# Designing a nanobody against a Streptomyces protein

The target is a glycoside hydrolase family 20 zincin-like fold domain-containing protein from Streptomyces.

Target sequence: MPAPTDWTPGPGHYRHTRATRLVADGPEERRVAGTLADDLRAAGHGTVPAVRGGARTGDIVIDVRPDRASLNTEGYELRSGARLSVTAATDTGTFCGTRTVLQLLGRP

Starting nanobody and first reference, numbered sequentially along the chain: QVQLQESGGGLVQAGGSLRLSCAVSGIPLHLYHSYWYRQAPGKQRELVAIITRRGYEFYADSAKGRFTISRDNTKNTVYLQMDNLKPEDTAVYYCNARGLLGSYWGQGTQVTVSS

Co-folded model of the target and the binder:
């Protein structure tokens, strides 16, 4: 029986698994998460549920932080660790960040 | 062969309106996210608007309230309605369709807004 697939995007330590969820608390984040879930399914990553609440190891977190005004409209921060975080000042910025997430994850 | 062809640009007075079109062949546009970008002389290319596969719309701050992105799947065409145009909207406007593993660009259409 093959072991579960571990996939680490570079230059992070993030590990994508079949238990991965999309964490999105507000309505702006949830629109972005819904689109990302759809694209992940199309890319062959199966159903990746969008949830609210606290993040766990392996989750992808979408976080609109208007207090990060130094980022431009499409600017985002992508942080990799126990979880993968896409943070931007706007929903547009977080959507742009999810495009990089898709590139990093590729196809399984 | 995938082709994106922008049209609808031109010269317009400040306060006026234009509707840009991006006719797409070679891919079914509704399976792609569609983008409008613009680039003014001497400036970096900047995002203007996005319509996702699911139909969600996102706008740059400079476009909010004045510009509307839309898509007609039967014509395989994405649009940008630009109202209350300002001289700072003067730029070459590019459409972009982005799928899972790649993206496709049009050649751009010039929009010039006179004061």

Every structure and binding verdict here comes from computation, not from experiment.

## 1. Position 59

Problem: What happens when the binder swaps Y to D at position 59, in CDR2?

Solution: The mutant is predicted to bind far more weakly, so the reference stays. Binder Y59 hydrogen-bonds to target T92 through its backbone, which aspartate could also do. That contact therefore does not explain why the mutant cannot be placed reliably.

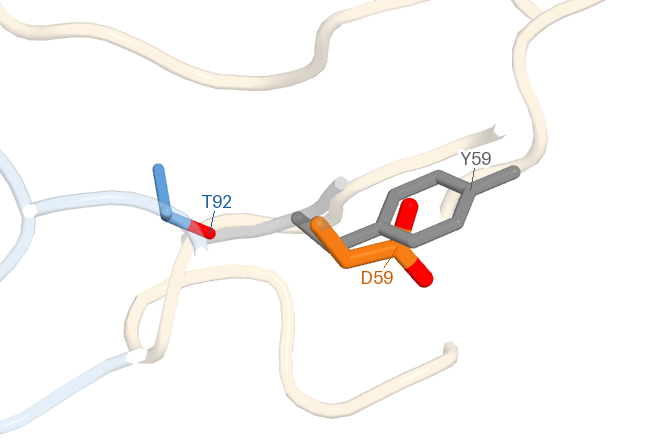
Y to D at position 59 near target T92, with the old side chain gray, the new orange and target residues blue. Dashes in these pictures mark polar contacts in a single prediction; the discussion ignores those that don't recur across predictions.

## 2. Positions 98 and 101

Problem: How does CDR3 take R to H at position 98 and L to P at position 101?

Solution: Much weaker binding is predicted, with no dependable pose. Neither original residue touches the target steadily, so contacts offer no explanation. Proline may restrict the loop's shape.

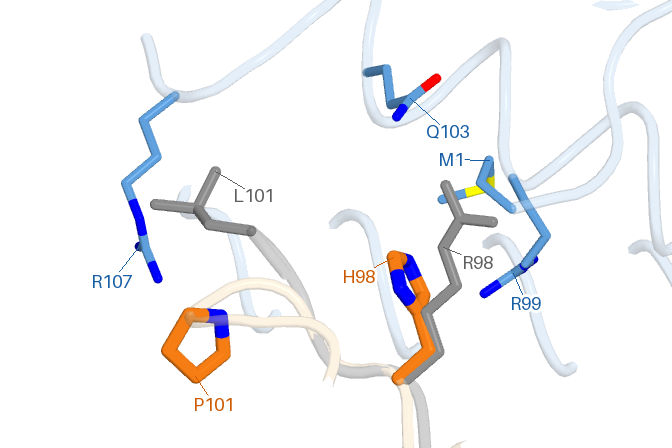
R to H at position 98 and L to P at position 101, near target M1, R99 and R107.

## 3. Positions 33, 56 and 58

Problem: What about H to V at position 33 in CDR1, with Y to E at position 56 and F to D at position 58 in CDR2?

Solution: This mutant is expected to bind far more weakly, and its placement is uncertain. Binder H33 hydrogen-bonds to target D39 and R99, which valine's side chain cannot do. The acids also replace rings that rest against target R31 and, for binder F58, a patch including V32 and F95. Any of these losses could matter.

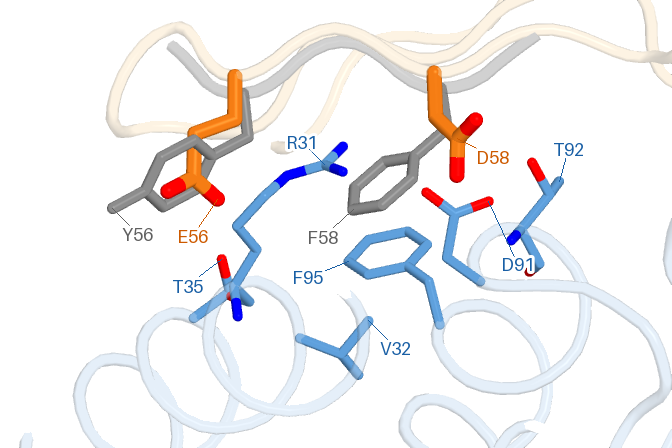
F to D at position 58 and Y to E at position 56, near target R31, V32 and F95.

## 4. Positions 56 and 58

Problem: What if Y to E at position 56 comes with F to L at position 58?

Solution: Predicted binding is far weaker, and no clear pose emerges. Glutamate could in principle pair with target R31, and leucine remains hydrophobic, but together they apparently cannot replace the broad aromatic faces.

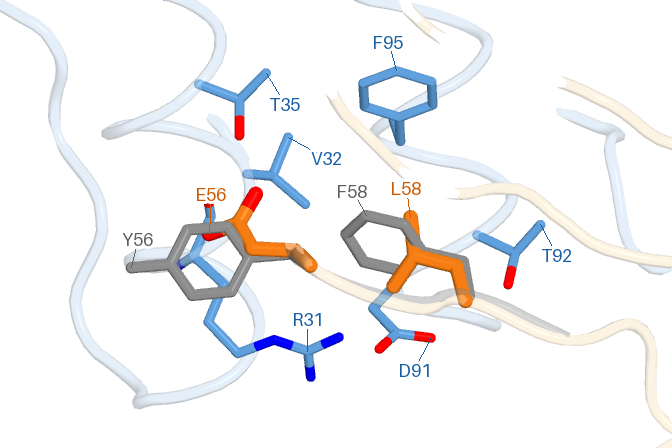
F to L at position 58 and Y to E at position 56, beside target R31 and F95.

## 5. Positions 58 and 101

Problem: How do F to V at position 58 and L to V at position 101 fare?

Solution: The mutant is modelled as binding much more weakly, without a settled position. Binder L101 has no lasting contact, while F58 touches target R31, V32, D91, T92 and F95. Valine may be too short to cover that patch, though the swap is not isolated.

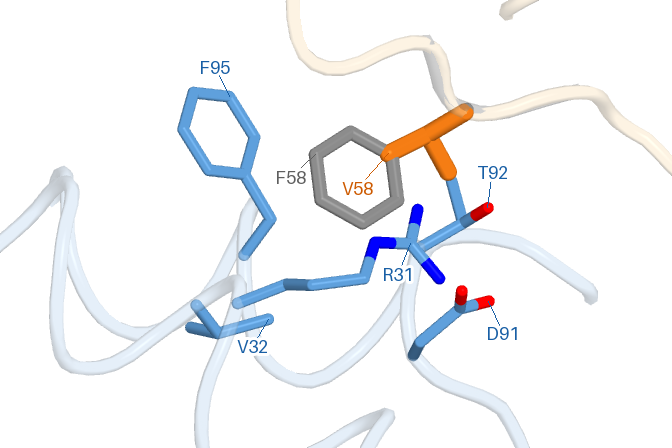
F to V at position 58, facing target V32, T92 and F95.

## 6. Positions 35, 52 and 56

Problem: What follows from Y to F at position 35 in CDR1, plus T to A at position 52 and Y to R at position 56 in CDR2?

Solution: Computed binding weakens greatly, and the pose becomes doubtful. Binder Y35 and T52 both lie against target F95, and each loses a hydroxyl. The new arginine might also repel target R31.

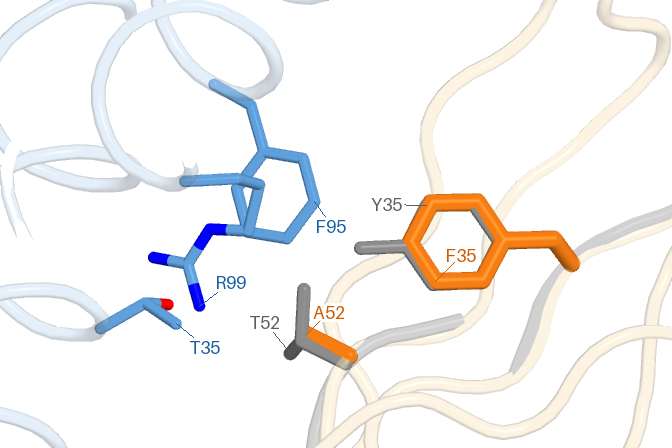
Y to F at position 35 and T to A at position 52, near target T35 and F95.

## 7. Positions 54, 56 and 100

Problem: What comes of R to N at position 54 and Y to L at position 56 in CDR2, with L to F at position 100 in CDR3?

Solution: The mutant is predicted to bind far more weakly and has no convincing placement. Asparagine may not reach target G34 and D38 as binder R54 does. The ring beside target R31 also goes, while a bulkier residue could crowd target A43.

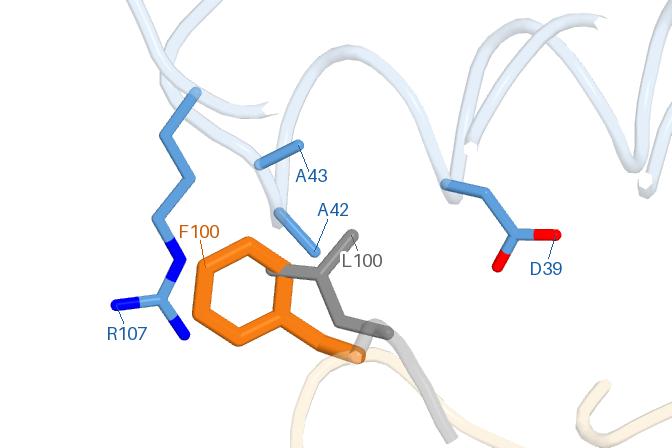
L to F at position 100, near target A42 and A43.

## 8. Position 98

Problem: What does R to E at position 98 do in CDR3?

Solution: The mutant is predicted to bind far more tightly and becomes the reference. Where arginine has no steady partner, glutamate brushes target M1 and R99. Such light contact suggests a charge effect, with repulsion from target R99 turning into attraction. The gain comes despite a lost backbone hydrogen bond between binder L47 and target E74.

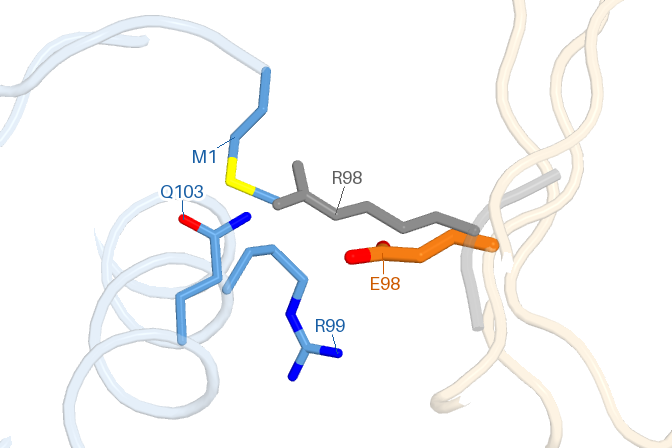
R to E at position 98, near target M1, R99 and Q103.

## 9. Positions 98 and 101

Problem: What results from E to L at position 98 and L to P at position 101?

Solution: Weaker binding is expected, so binder E98 stays. Leucine gives up the negative charge near target R99. Position 101 trades a faint touch on target R107 for contact with M1, and binder L100 leaves target A42 and A43, suggesting a shifted loop.

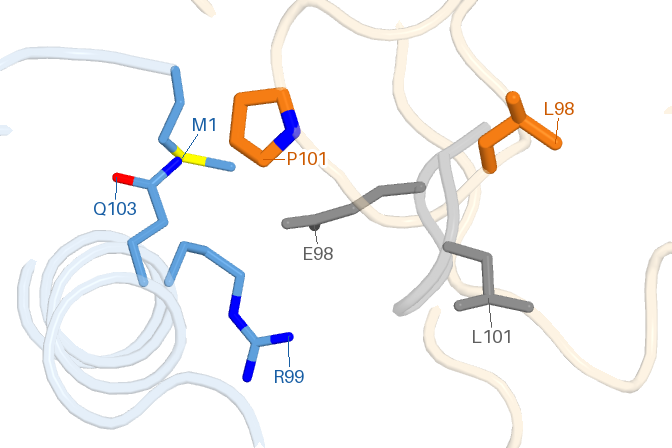
E to L at position 98 and L to P at position 101, near target M1 and R99.

## 10. Positions 50, 53 and 54

Problem: How does CDR2 respond to I to L at position 50, R to V at position 53 and R to D at position 54?

Solution: Modelled binding is much weaker, with no trustworthy pose. Binder R53 and R54 form salt bridges with target D39 and D38, respectively. Both positive charges disappear, and the new aspartate probably repels target D38. Leucine may also alter the fit against target F95.

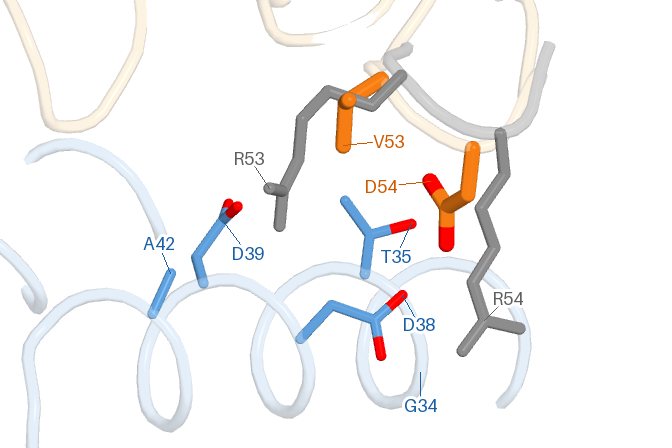
R to V at position 53 and R to D at position 54, near target D38 and D39.

## 11. Positions 58 and 59

Problem: What about F to I at position 58 with Y to M at position 59?

Solution: The mutant is computed to bind far more weakly. Binder I58 still meets target D91, T92 and F95 but misses V32. Binder M59 only grazes target T92, without the backbone hydrogen bond. Either loss could contribute.

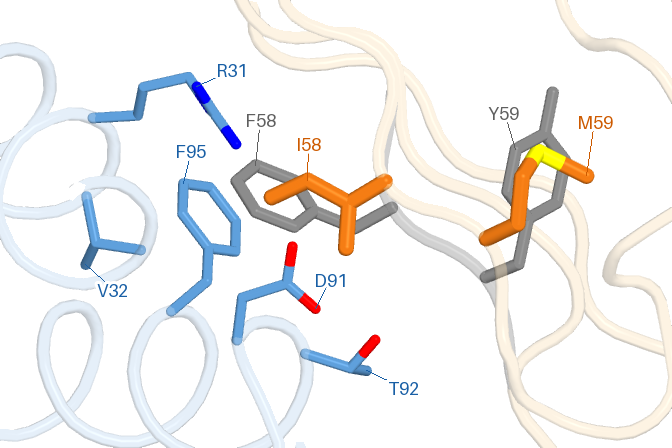
F to I at position 58 and Y to M at position 59, near target V32 and T92.

## 12. Positions 35, 50 and 56

Problem: Where do Y to R at position 35, I to T at position 50 and Y to I at position 56 lead?

Solution: Far weaker binding is predicted, and the pose is unresolved. Binder Y35 and I50 cover target F95, whose nonpolar ring probably suits the more polar replacements poorly. Isoleucine also removes the flat surface against target R31.

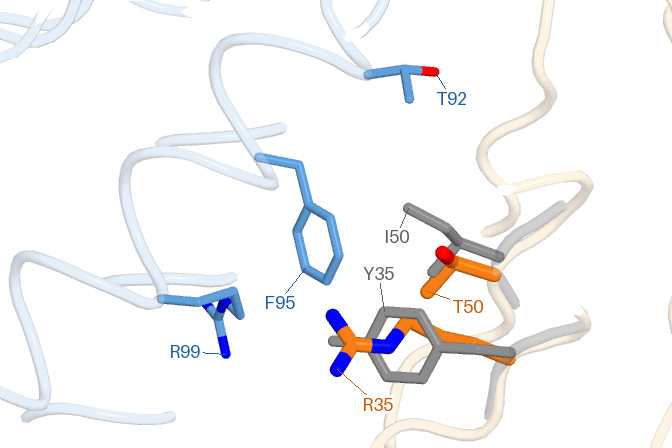
Y to R at position 35 and I to T at position 50, around target F95.

## 13. Positions 58, 100 and 101

Problem: What happens with F to Y at position 58, L to I at position 100 and L to Y at position 101?

Solution: This mutant is expected to bind more tightly, and all three swaps join the reference. Binder Y58 keeps the ring's contacts with target V32, D91, T92 and F95. Binder I100 adds target D39 to A42 and A43, and binder Y101 leans more fully on target R107. These additions may outweigh binder T52 losing touch with target T35, but no single swap can take the credit.

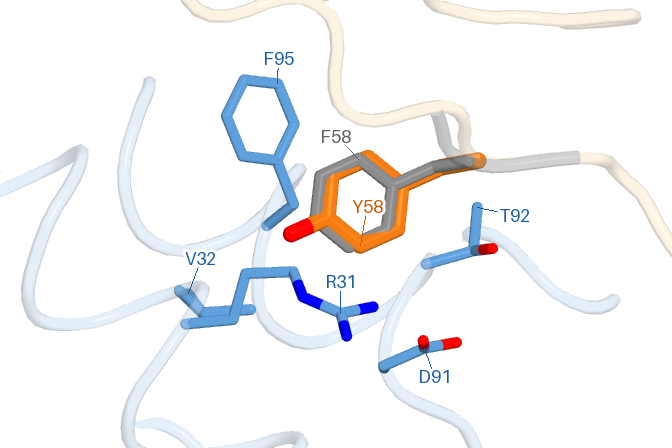
F to Y at position 58, facing target V32, T92 and F95.

## 14. Positions 35, 54 and 100

Problem: How do Y to W at position 35, R to N at position 54 and I to K at position 100 fare?

Solution: Predicted binding weakens sharply, leaving the placement unclear. Tryptophan may be too large beside target F95, asparagine cannot keep the salt bridge with target D38, and lysine brings charge to nonpolar target A42 and A43.

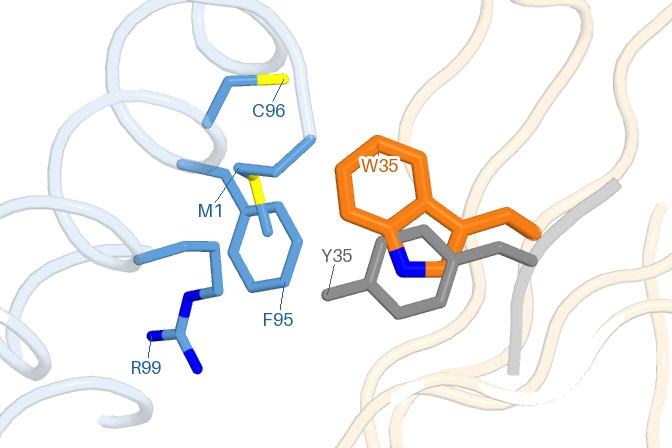
Y to W at position 35, near target F95 and R99.

## 15. Positions 52 and 53

Problem: What follows from T to D at position 52 and R to T at position 53?

Solution: The mutant is predicted to bind more tightly and becomes the reference. Binder D52 stays against target F95 and gains a hydrogen bond to T35, while binder H33 gains packing against target R99. Yet binder T53 only skims target T35, giving up the salt bridge to D39. Binder E98 also loses a salt bridge to target R99, and binder Y101 parts from target R107. The contacts only partly explain the net gain.

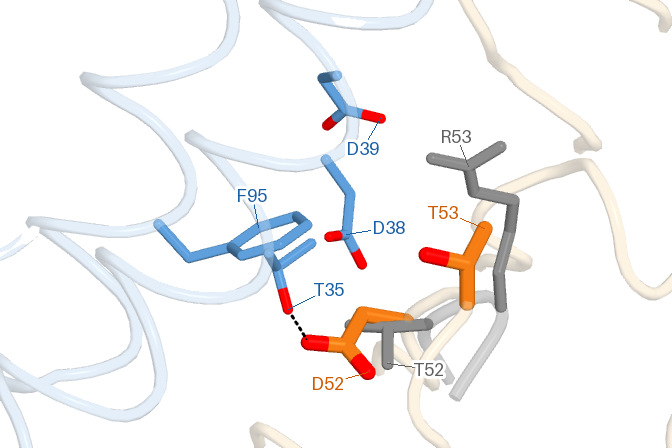
T to D at position 52 and R to T at position 53, near target T35, D39 and F95.

## 16. Positions 58 and 96

Problem: What comes of Y to S at position 58 with N to D at position 96, in CDR3?

Solution: The mutant is modelled as binding far more weakly, with no secure pose, so the reference stays. Serine is probably too small to span target V32 and F95. Binder N96 hydrogen-bonds to the backbone of target M1, and aspartate lacks its side-chain donor.

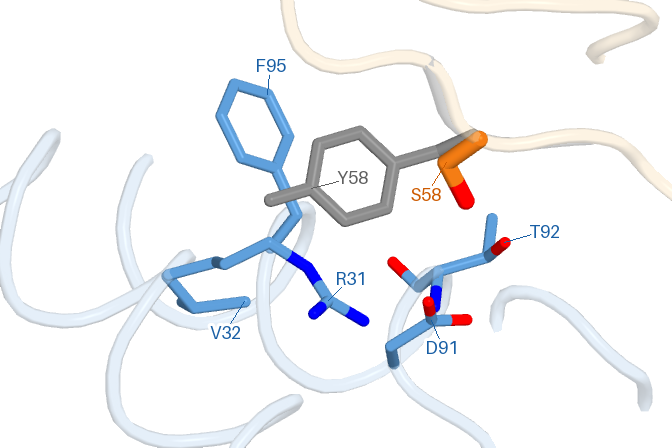
Y to S at position 58, facing target V32, T92 and F95.

## What the predictions favor

The best design carries D52, T53, Y58, E98, I100 and Y101, and is predicted to bind far more tightly than the start, in a confidently modelled complex.

Final sequence: QVQLQESGGGLVQAGGSLRLSCAVSGIPLHLYHSYWYRQAPGKQRELVAIIDTRGYEYYADSAKGRFTISRDNTKNTVYLQMDNLKPEDTAVYYCNAEGIYGSYWGQGTQVTVSS

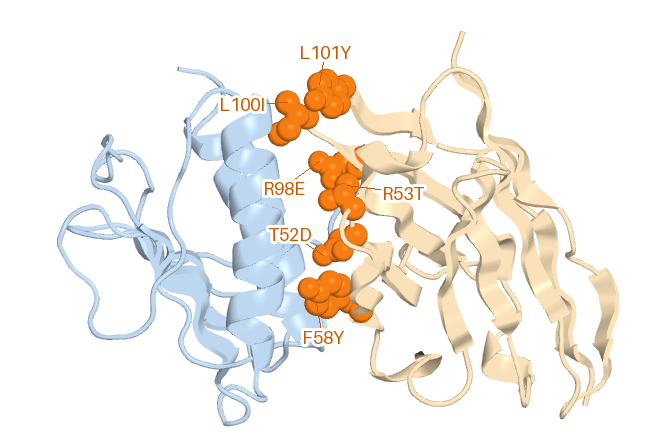
The final complex, with the target pale blue, the binder pale orange and side chains that differ from the start as orange spheres.

The predictions favor an aromatic ring, F or Y, at binder position 58, with Y35 and I50 helping to surround target F95 and binder Y56 resting against target R31. Nearby, they favor polar partners: binder H33 for target D39 and R99, binder D52 for target T35, binder R54 for target G34 and D38, and binder N96 for target M1. In CDR3 they prefer glutamate to arginine at position 98, and an aliphatic residue at 100 beside target A42 and A43.

They argue against aspartate at binder position 59, and against combinations that remove the rings at 56 or 58, remove the positive charge at 54, replace Y35 or put proline at 101. Only positions 59 and 98 are tested alone, so the other preferences are inferences from grouped swaps.